# Editing a nanobody against a Mycobacteroides franklinii DUF3558 protein

The target was the DUF3558 domain-containing protein from Mycobacteroides franklinii.

Target sequence: MENNTCGCLAQARYGVTVAASNYTLDMDKKTYPDSSEFTINGRPARSFYLFQGNADTCAIDIAAPFGTYGVKVDSASGKFGDFPDCLTAARAHLDAFLPYFPA

Starting nanobody, numbered sequentially along the chain: QVQLQESGGGLVQAGGSLRLSCAASGSISRIDDAGWYRQAPGKEREFVAAIFSVGGTSYADSVKGRFTISRDNAKNTVYLQMNSLKPEDTAVYYCAVEFVSTPFVLYWGQGTQVTVSS

The two are predicted to dock like this:
């Protein structure tokens, strides 16, 4: 079982932050002009990296009546459990929280 | 209105050390994630280091092993310890801070000059 033992020793923790904010997706675009716009189940969303040049801290905001709900993921090790990158982890956690984010 | 004040810059000879500080004023919100950037004349601003609220740090390859980012939550302050300084480290250093009260938004300081002479 040559690879399973190494996987356990390489496991890294990453942080997940969930927030409700009066910041809008338009404000996110102004703050992070390289951010990407998309939709999740017809709701406007935007993804971005907080620290330009560093792919280990990222967020996804989704539109809400008062601003946005969002998820931030960060990892000092650059590892995101079973996810291949920061935004993939962020999307998975956002999807899990979506039923609790009223439109 | 939140203001970030960098301090600790100056002139130092190659091989020397400096410690930069970034303190938040005009805000009662705690610093969440924070980082340092630098910009040399005629160059684009580049990432130097970040420290995360969940723990851990990240560094640009050019500074690994020489620079250390740290924080003091009681003082709402972020630090950059810069050792083994080289003339190539000469730049204006900016802190960038995310506050808990405005999640996912970076605020930038005005910068502090670091000059390393050979």
């Amino acid at each position: 079982m040559e690879n399973n033992t190494c996987g356990c020793l390489a496991q890294a923790r990453y942080g997940v932050t969930v927030a409700a904010s009066n910041y809008t997706l338009d404000m996110d675009k102004k703050t992070y002009p390289d951010s990407s716009e998309f939709t999740i189940n017809g709701r406007p969303a935007r993804s971005f990296y907080l620290f330009q040049g560093n792919a280990d801290t990222c967020a996804i905001d989704i539109a809400a009546p008062f601003g946005t709900y969002g998820v931030k993921v960060d990892s000092a090790s650059g590892k995101f459990g079973d996810f291949p990158d920061c935004l993939t982890a962020a999307r998975a956690h956002l999807d899990a929280f979506l039923p609790y984010f009223p439109a | 209105q939140v203001q970030l004040q960098e301090s600790g810059g100056g002139l130092v000879q190659a091989g020397g050390s400096l410690r930069l500080s970034c303190a938040a004023s005009g805000s009662i919100s705690r610093i969440d994630d924070a980082g340092w950037y630098r910009q040399a004349p005629g160059k684009e601003r580049e990432f130097v280091a970040a420290i995360f609220s969940v723990g851990g740090t990240s560094y640009a390859d050019s500074v690994k092993g020489r620079f250390t980012i740290s924080r003091d939550n009681a003082k709402n302050t972020v630090y950059l310890q810069m050792n083994s300084l080289k003339p190539e480290d000469t730049a204006v250093y900016y802190c960038a801070v995310e506050f808990v009260s405005t999640p996912f938004v970076l605020y930038w300081g005005q910068g502090t000059q670091v000059t390393v002479s050979s």

All structures and changes in binding described here were computed, and none was checked by experiment.

## CDR1, CDR2 and the surroundings of target K72

Trial 1 assessed the D33M/T57A variant, which was predicted to bind more strongly than the starting design. In CDR1, binder D33 had touched target F51 and formed a salt bridge with target K72, but it lay near the like charge of target D74. The methionine rested against target L50, F51, T57, K72 and D74, and binder S53 gained a hydrogen bond to target K72. Binder position 57, in CDR2, only grazed target A76 before and after. Less repulsion and broader packing may have helped, although the edits were not separated here. Both were carried forward.

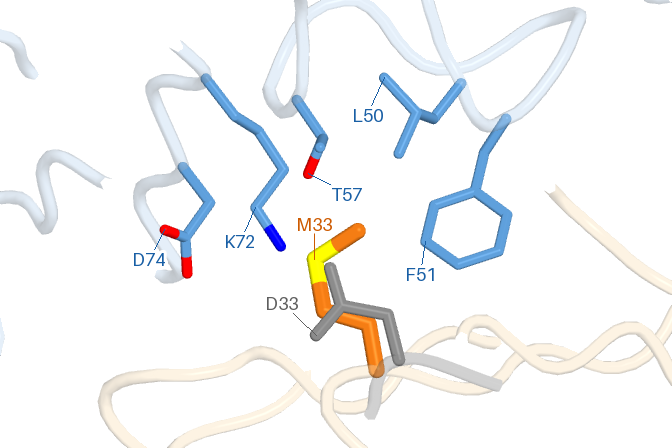
D33M with target L50, F51, T57, K72 and D74, showing the old side chain in gray, the new one in orange and target residues in blue. Each close-up shows one of several predicted models, with close polar atoms joined by dashes; the text goes by what most predictions agree on, which may be fewer bonds.

Carrying S53G/S58D in trial 2, the nanobody was predicted to be a weaker binder than the running best. In CDR2, binder S53 had hydrogen-bonded to target K72 and, through the backbone, to target D74, and glycine kept neither bond. Binder D58 preserved the serine's hydrogen bond to target N54 but brought a negative charge close to target D56. Either the lost bonds or the repulsion could have been responsible, and neither edit was kept.

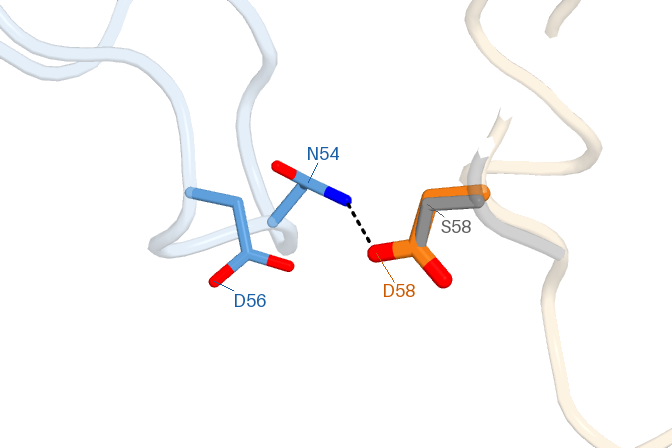
S58D with target N54 and D56.

Trial 3 concerned G56L, and predicted binding worsened. The leucine turned a marginal CDR2 contact with target A76 into real packing. However, binder F52 lost its contacts with target F51 and D56, and binder S53 lost its bond to target K72. The glycine, which was retained, may have allowed a loop shape that held those neighbours in place.

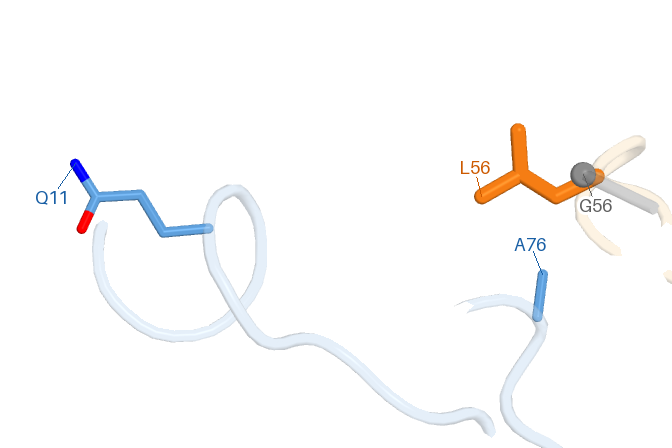
G56L with target Q11 and A76.

Computed binding after A57G/E98R, in trial 4, was far weaker. The variant could not be placed reliably on the target, so only the old contacts offered clues. Binder A57 had merely brushed target A76, whereas binder E98 in CDR3 had lain against target K72 and formed a salt bridge with it. A positive arginine facing that lysine was the likelier problem, though this was not tested alone. The pair was discarded.

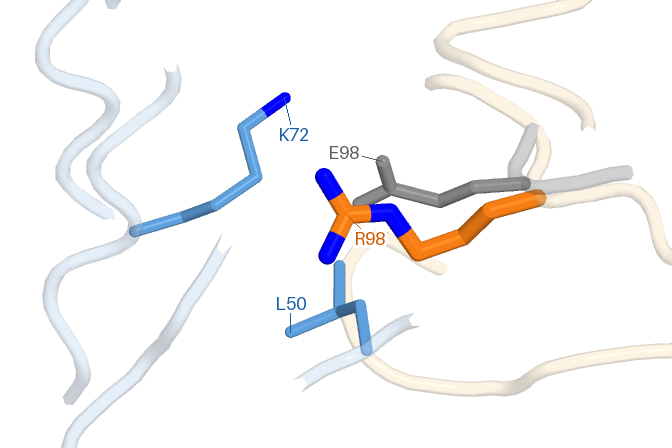
E98R with target L50 and K72.

In trial 5, D32R/G35S rendered the nanobody far less potent in predicted binding. Again, no dependable complex emerged. In CDR1, binder D32 had formed another salt bridge to target K72, and binder G35 had lightly touched target F51. Reversing the charge plausibly turned attraction into repulsion, although crowding by the serine could not be excluded. The running best stayed as it was.

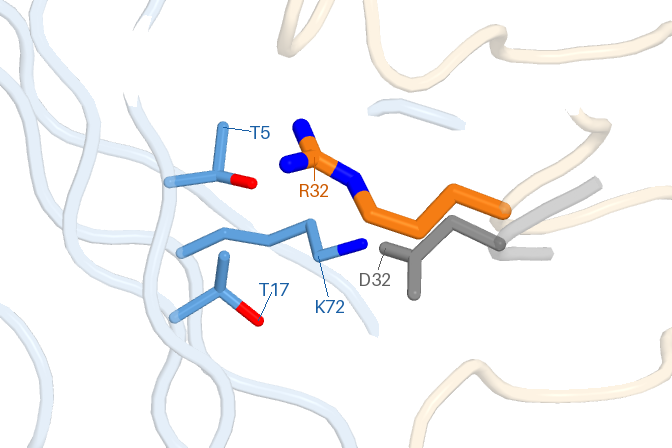
D32R with target T5, T17 and K72.

## The surface around target D74 and F51

Trial 6 assessed the F52N/A57T variant, which was modelled to bind more strongly than the running best. The ring of binder F52, in CDR2, had spread across target F51, D56, T57, D74, S75 and A76. Asparagine replaced that packing with a hydrogen bond to target D74, while binder position 57 still only skimmed target A76. Binder F47 in the framework gained contact with target F51, but binder M33 lost target L50, and binder S53 lost its bonds to target K72 and D74. A small amide may have suited this largely polar, acidic patch better than an aromatic ring. Both edits were carried forward.

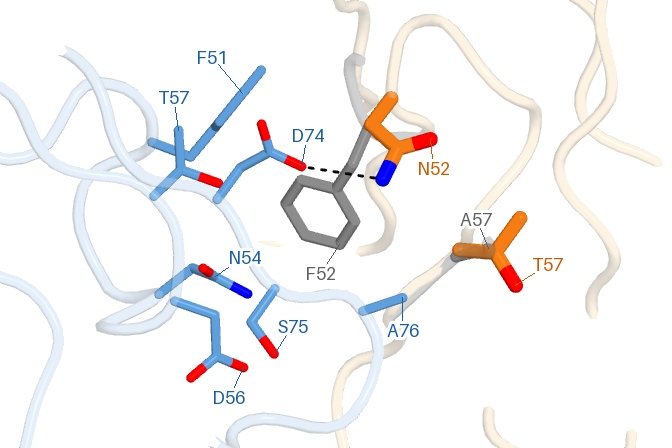
F52N/A57T with target F51, N54, D56, T57, D74, S75 and A76.

Carrying E98A/L106F in trial 7, the nanobody was expected to be a far weaker binder than the running best. Both edits lay in CDR3. Binder A98 made no lasting contact where the glutamate had paired with target K72. Binder F106 still met target F51 but lacked the leucine's packing with target L50 and its backbone hydrogen bond to target Y32. The nanobody shifted on the target, and despite some new contacts, its framework Y37 lost hold of target F51 and Q52. The missing charge, the bulkier ring or both could have caused this, and neither edit was kept.

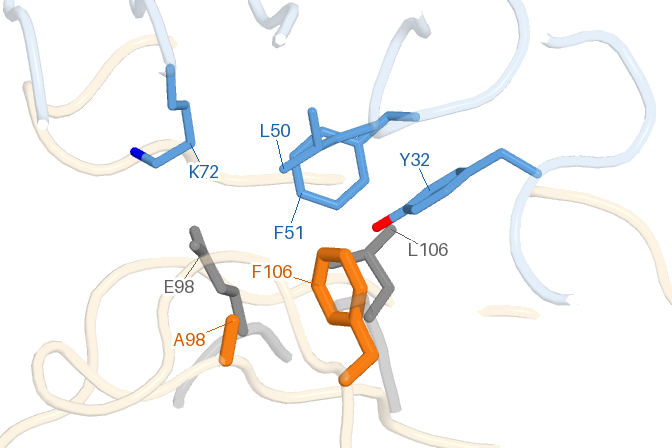
E98A/L106F with target Y32, L50, F51 and K72.

Trial 8 examined T57A alone, and predicted binding improved. The contacts did not explain why: either side chain scarcely reached target A76, and binder M33 lost its packing with target K72. The variant became the running best. It differed from the trial 1 design only by F52N, so the successive gains in trials 6 and 8 also supported the asparagine in its own right.

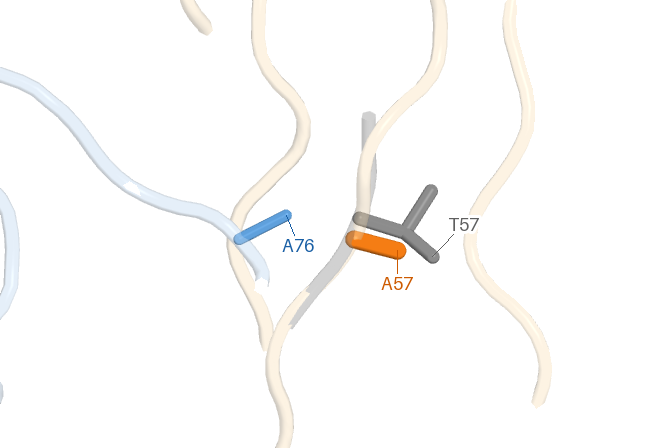
T57A with target A76.

## CDR3 and the neighbouring loops

Modelled binding after M33K/F104Y, in trial 9, was far weaker, with no trustworthy bound arrangement. Binder M33 had touched target F51, T57 and D74. Binder F104, in CDR3, had nestled among target strand residues T17, A19, F48, A59, G70, V71 and K72, with a backbone hydrogen bond to target Y32. A tyrosine hydroxyl might have fitted poorly in this mostly nonpolar site, and the new lysine might have been repelled by target K72. Both edits were dropped.

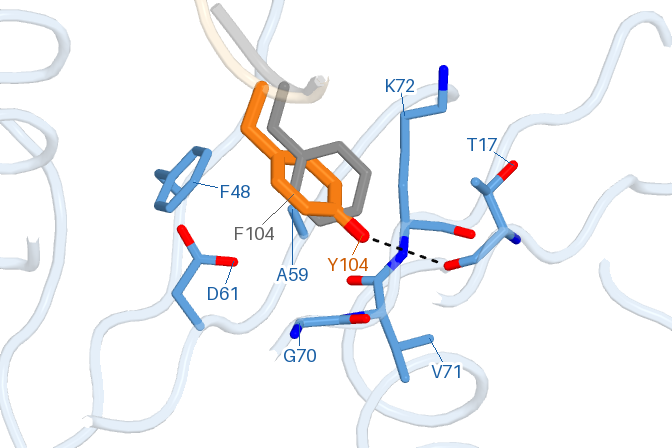
F104Y with target T17, F48, A59, D61, G70, V71 and K72.

In trial 10, D32W/P103G left the nanobody far less potent in computed binding. Tryptophan gave up the salt bridge from binder D32 to target K72 for glancing contact with target T17 and K72. Binder P103 had rested on target N3, T5 and A19, whereas glycine only brushed target S21. Next door, binder F104 traded target T17 for target L50. Lost charge pairing and a more flexible CDR3 were both reasonable explanations, and the pair was not kept.

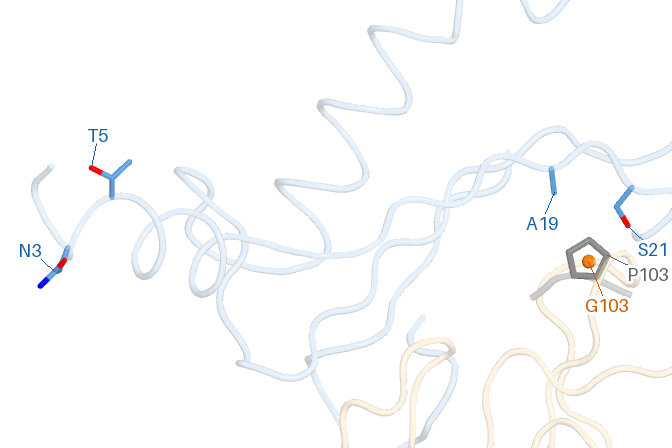
P103G with target N3, T5, A19 and S21.

Trial 11 assessed the G55S variant, which was predicted to bind about as strongly as the running best. Neither glycine nor serine at this CDR2 position made a persistent contact with the target, which probably explained why the edit mattered so little. The running best kept its glycine.

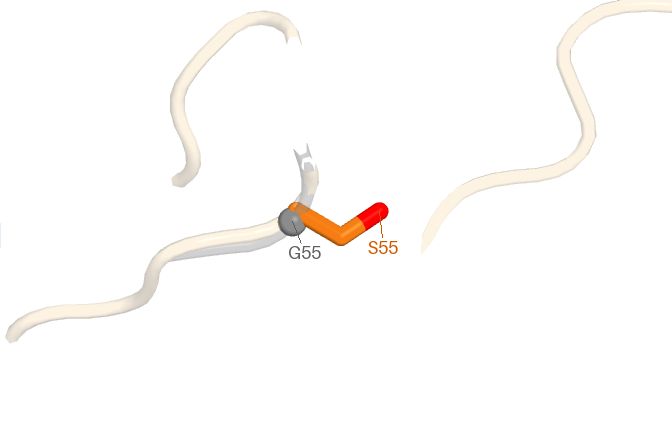
G55S, with no target residue near enough to be drawn.

Carrying P103A/L106F in trial 12, the nanobody was predicted to be a far weaker binder than the running best. Its position on the target was too uncertain to reveal new contacts. Binder P103 had covered target N3, T5 and A19, while binder L106 had engaged target Y32, L50 and F51. L106F had now appeared in two unfavorable pairs, which cast suspicion on it, but losing the rigid proline could also have mattered. Neither edit was carried forward.

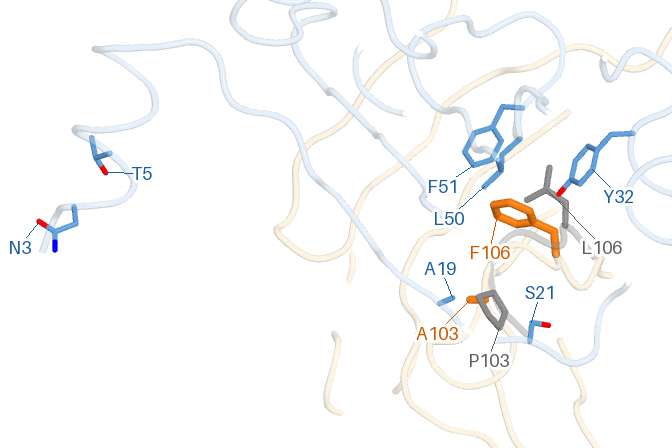
P103A/L106F with target N3, T5, A19, S21, Y32, L50 and F51.

Trial 13 concerned M33D/N52L, and predicted binding worsened greatly. Binder D33 kept contact with target F51 and regained its salt bridge to target K72, but it lacked the methionine's packing with target T57 and D74 and again sat near the charge of D74. Binder L52 lay against target D74, S75 and A76 in place of the asparagine's hydrogen bond. Target D74 thus lost a polar partner and gained a like-charged neighbour, a plausible reason for the decline. The running best was unchanged.

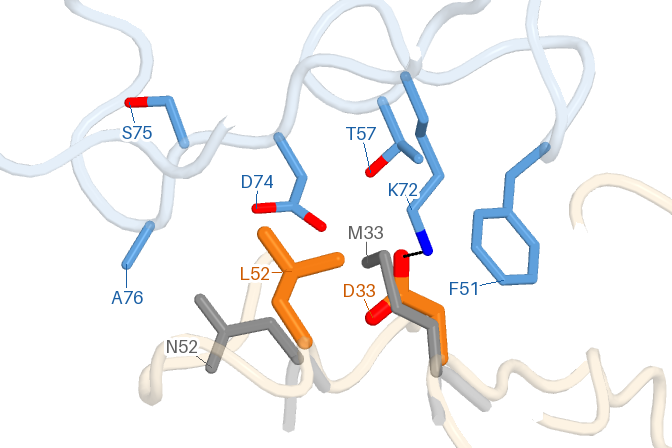
M33D/N52L with target F51, T57, K72, D74, S75 and A76.

Computed binding after V100P, in trial 14, was weaker. Binder V100 had only grazed target T5, and proline made no stable contact. Farther along CDR3, however, binder L106 lost its backbone hydrogen bond to target Y32 and its packing with target L50. Proline restricts the backbone, so it may have reshaped the loop from a position that hardly met the target. The valine stayed.

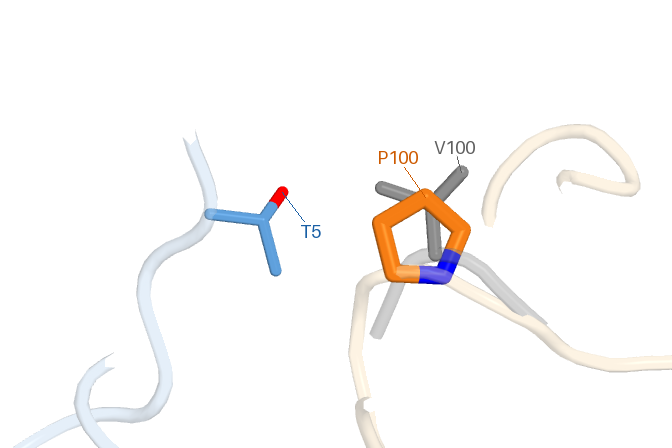
V100P with target T5.

## The target strands beneath binder F104

In trial 15, F104L/L106Y rendered the nanobody far less potent in modelled binding, and no reliable complex was obtained. Leucine would have offered less surface to the site around target F48, A59 and V71 that binder F104 had occupied. Tyrosine would have added bulk and a hydroxyl where binder L106 had met target L50 and F51. The two effects could not be separated, and both edits were discarded.

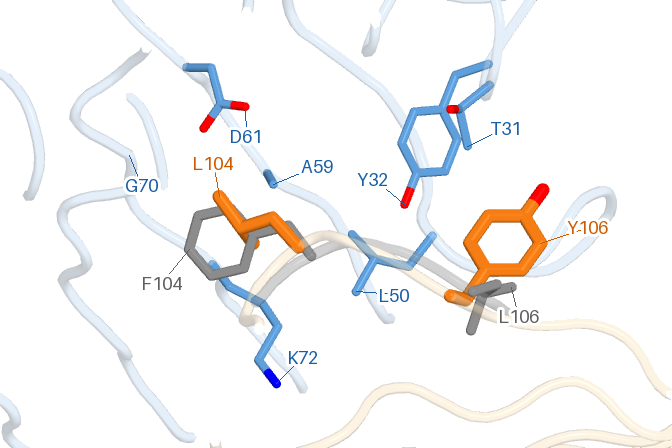
F104L/L106Y with target T31, Y32, L50, A59, D61, G70 and K72.

Trial 16 assessed the S58V/F104Y variant, which was predicted to bind far less strongly than the running best. It too lacked a well-defined placement. A valine side chain could not supply the hydrogen bond that binder S58 had made to target N54, and tyrosine again added a polar group to the ring that had lain on the target's strands. The result echoed trial 9, although F104Y was not isolated in either case. Neither edit was kept.

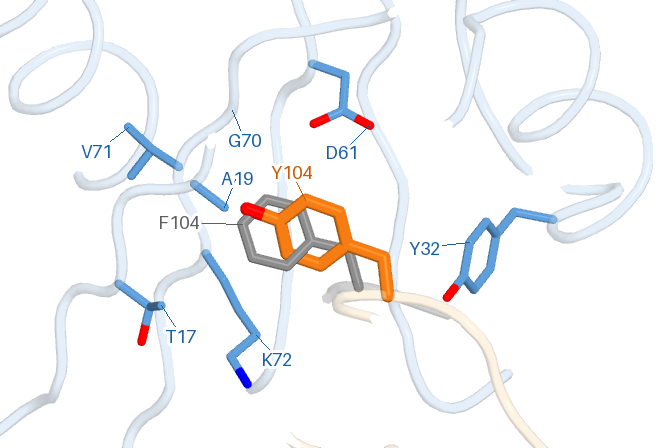
F104Y with target T17, A19, Y32, D61, G70, V71 and K72.

Carrying F104V alone in trial 17, the nanobody was expected to be a far weaker binder than the running best. Valine kept the backbone hydrogen bond to target Y32 and contact with target F48 and K72, but it no longer reached target T17, A19, A59, G70 or V71. The nanobody shifted, binder N52 lost its bond to target D74, and binder L106 lost target L50 and exchanged its bond to target Y32 for packing. This suggested that the phenylalanine, which was retained, anchored the wider interface.

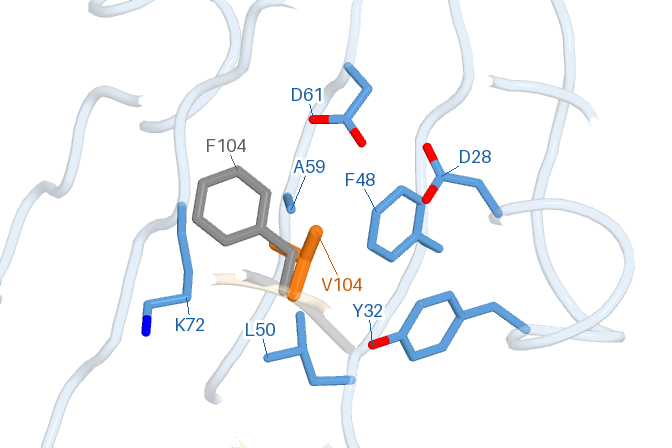
F104V with target D28, Y32, F48, L50, A59, D61 and K72.

## The interface as a whole

The best design overall came from trial 8 and carried D33M/F52N/T57A. It was predicted to bind far better than the starting nanobody, and its interface was modelled with confidence.

Final sequence: QVQLQESGGGLVQAGGSLRLSCAASGSISRIDMAGWYRQAPGKEREFVAAINSVGGASYADSVKGRFTISRDNAKNTVYLQMNSLKPEDTAVYYCAVEFVSTPFVLYWGQGTQVTVSS

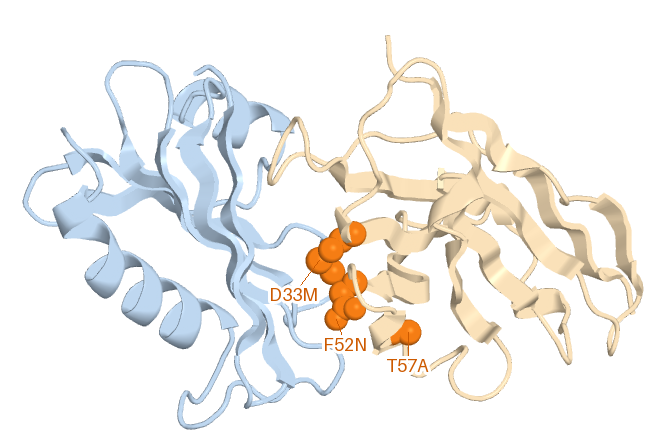
The whole final complex, with the target in pale blue, the binder in pale orange and the side chains that differ from the start as orange spheres.

Against this target, the predictions favored a nonpolar CDR3 anchor, with binder F104 lying on the target's strands between binder P103 and L106. They also favored acidic side chains at binder positions 32 and 98 to pair with target K72. Near target D74 they preferred uncharged binder residues: a flexible, hydrophobic methionine at 33 and a hydrogen-bonding asparagine at 52. Binder S58 offered target N54 a neutral partner, and the unedited framework aromatics Y37 and F47 held the target loop from F51 to N54. Alanine was preferred to threonine at binder position 57, for no evident structural reason. The evidence was most direct for binder F104, N52 and A57, since the other preferences rested on paired edits.

The predictions disfavored shrinking binder F104, and placing leucine at binder position 56 or proline at 100, where contacts elsewhere in the loop suffered. With less certainty, they also argued against positive charge facing target K72, negative charge beside target D74 or D56, tyrosine at binder position 104 and aromatic rings at binder position 106.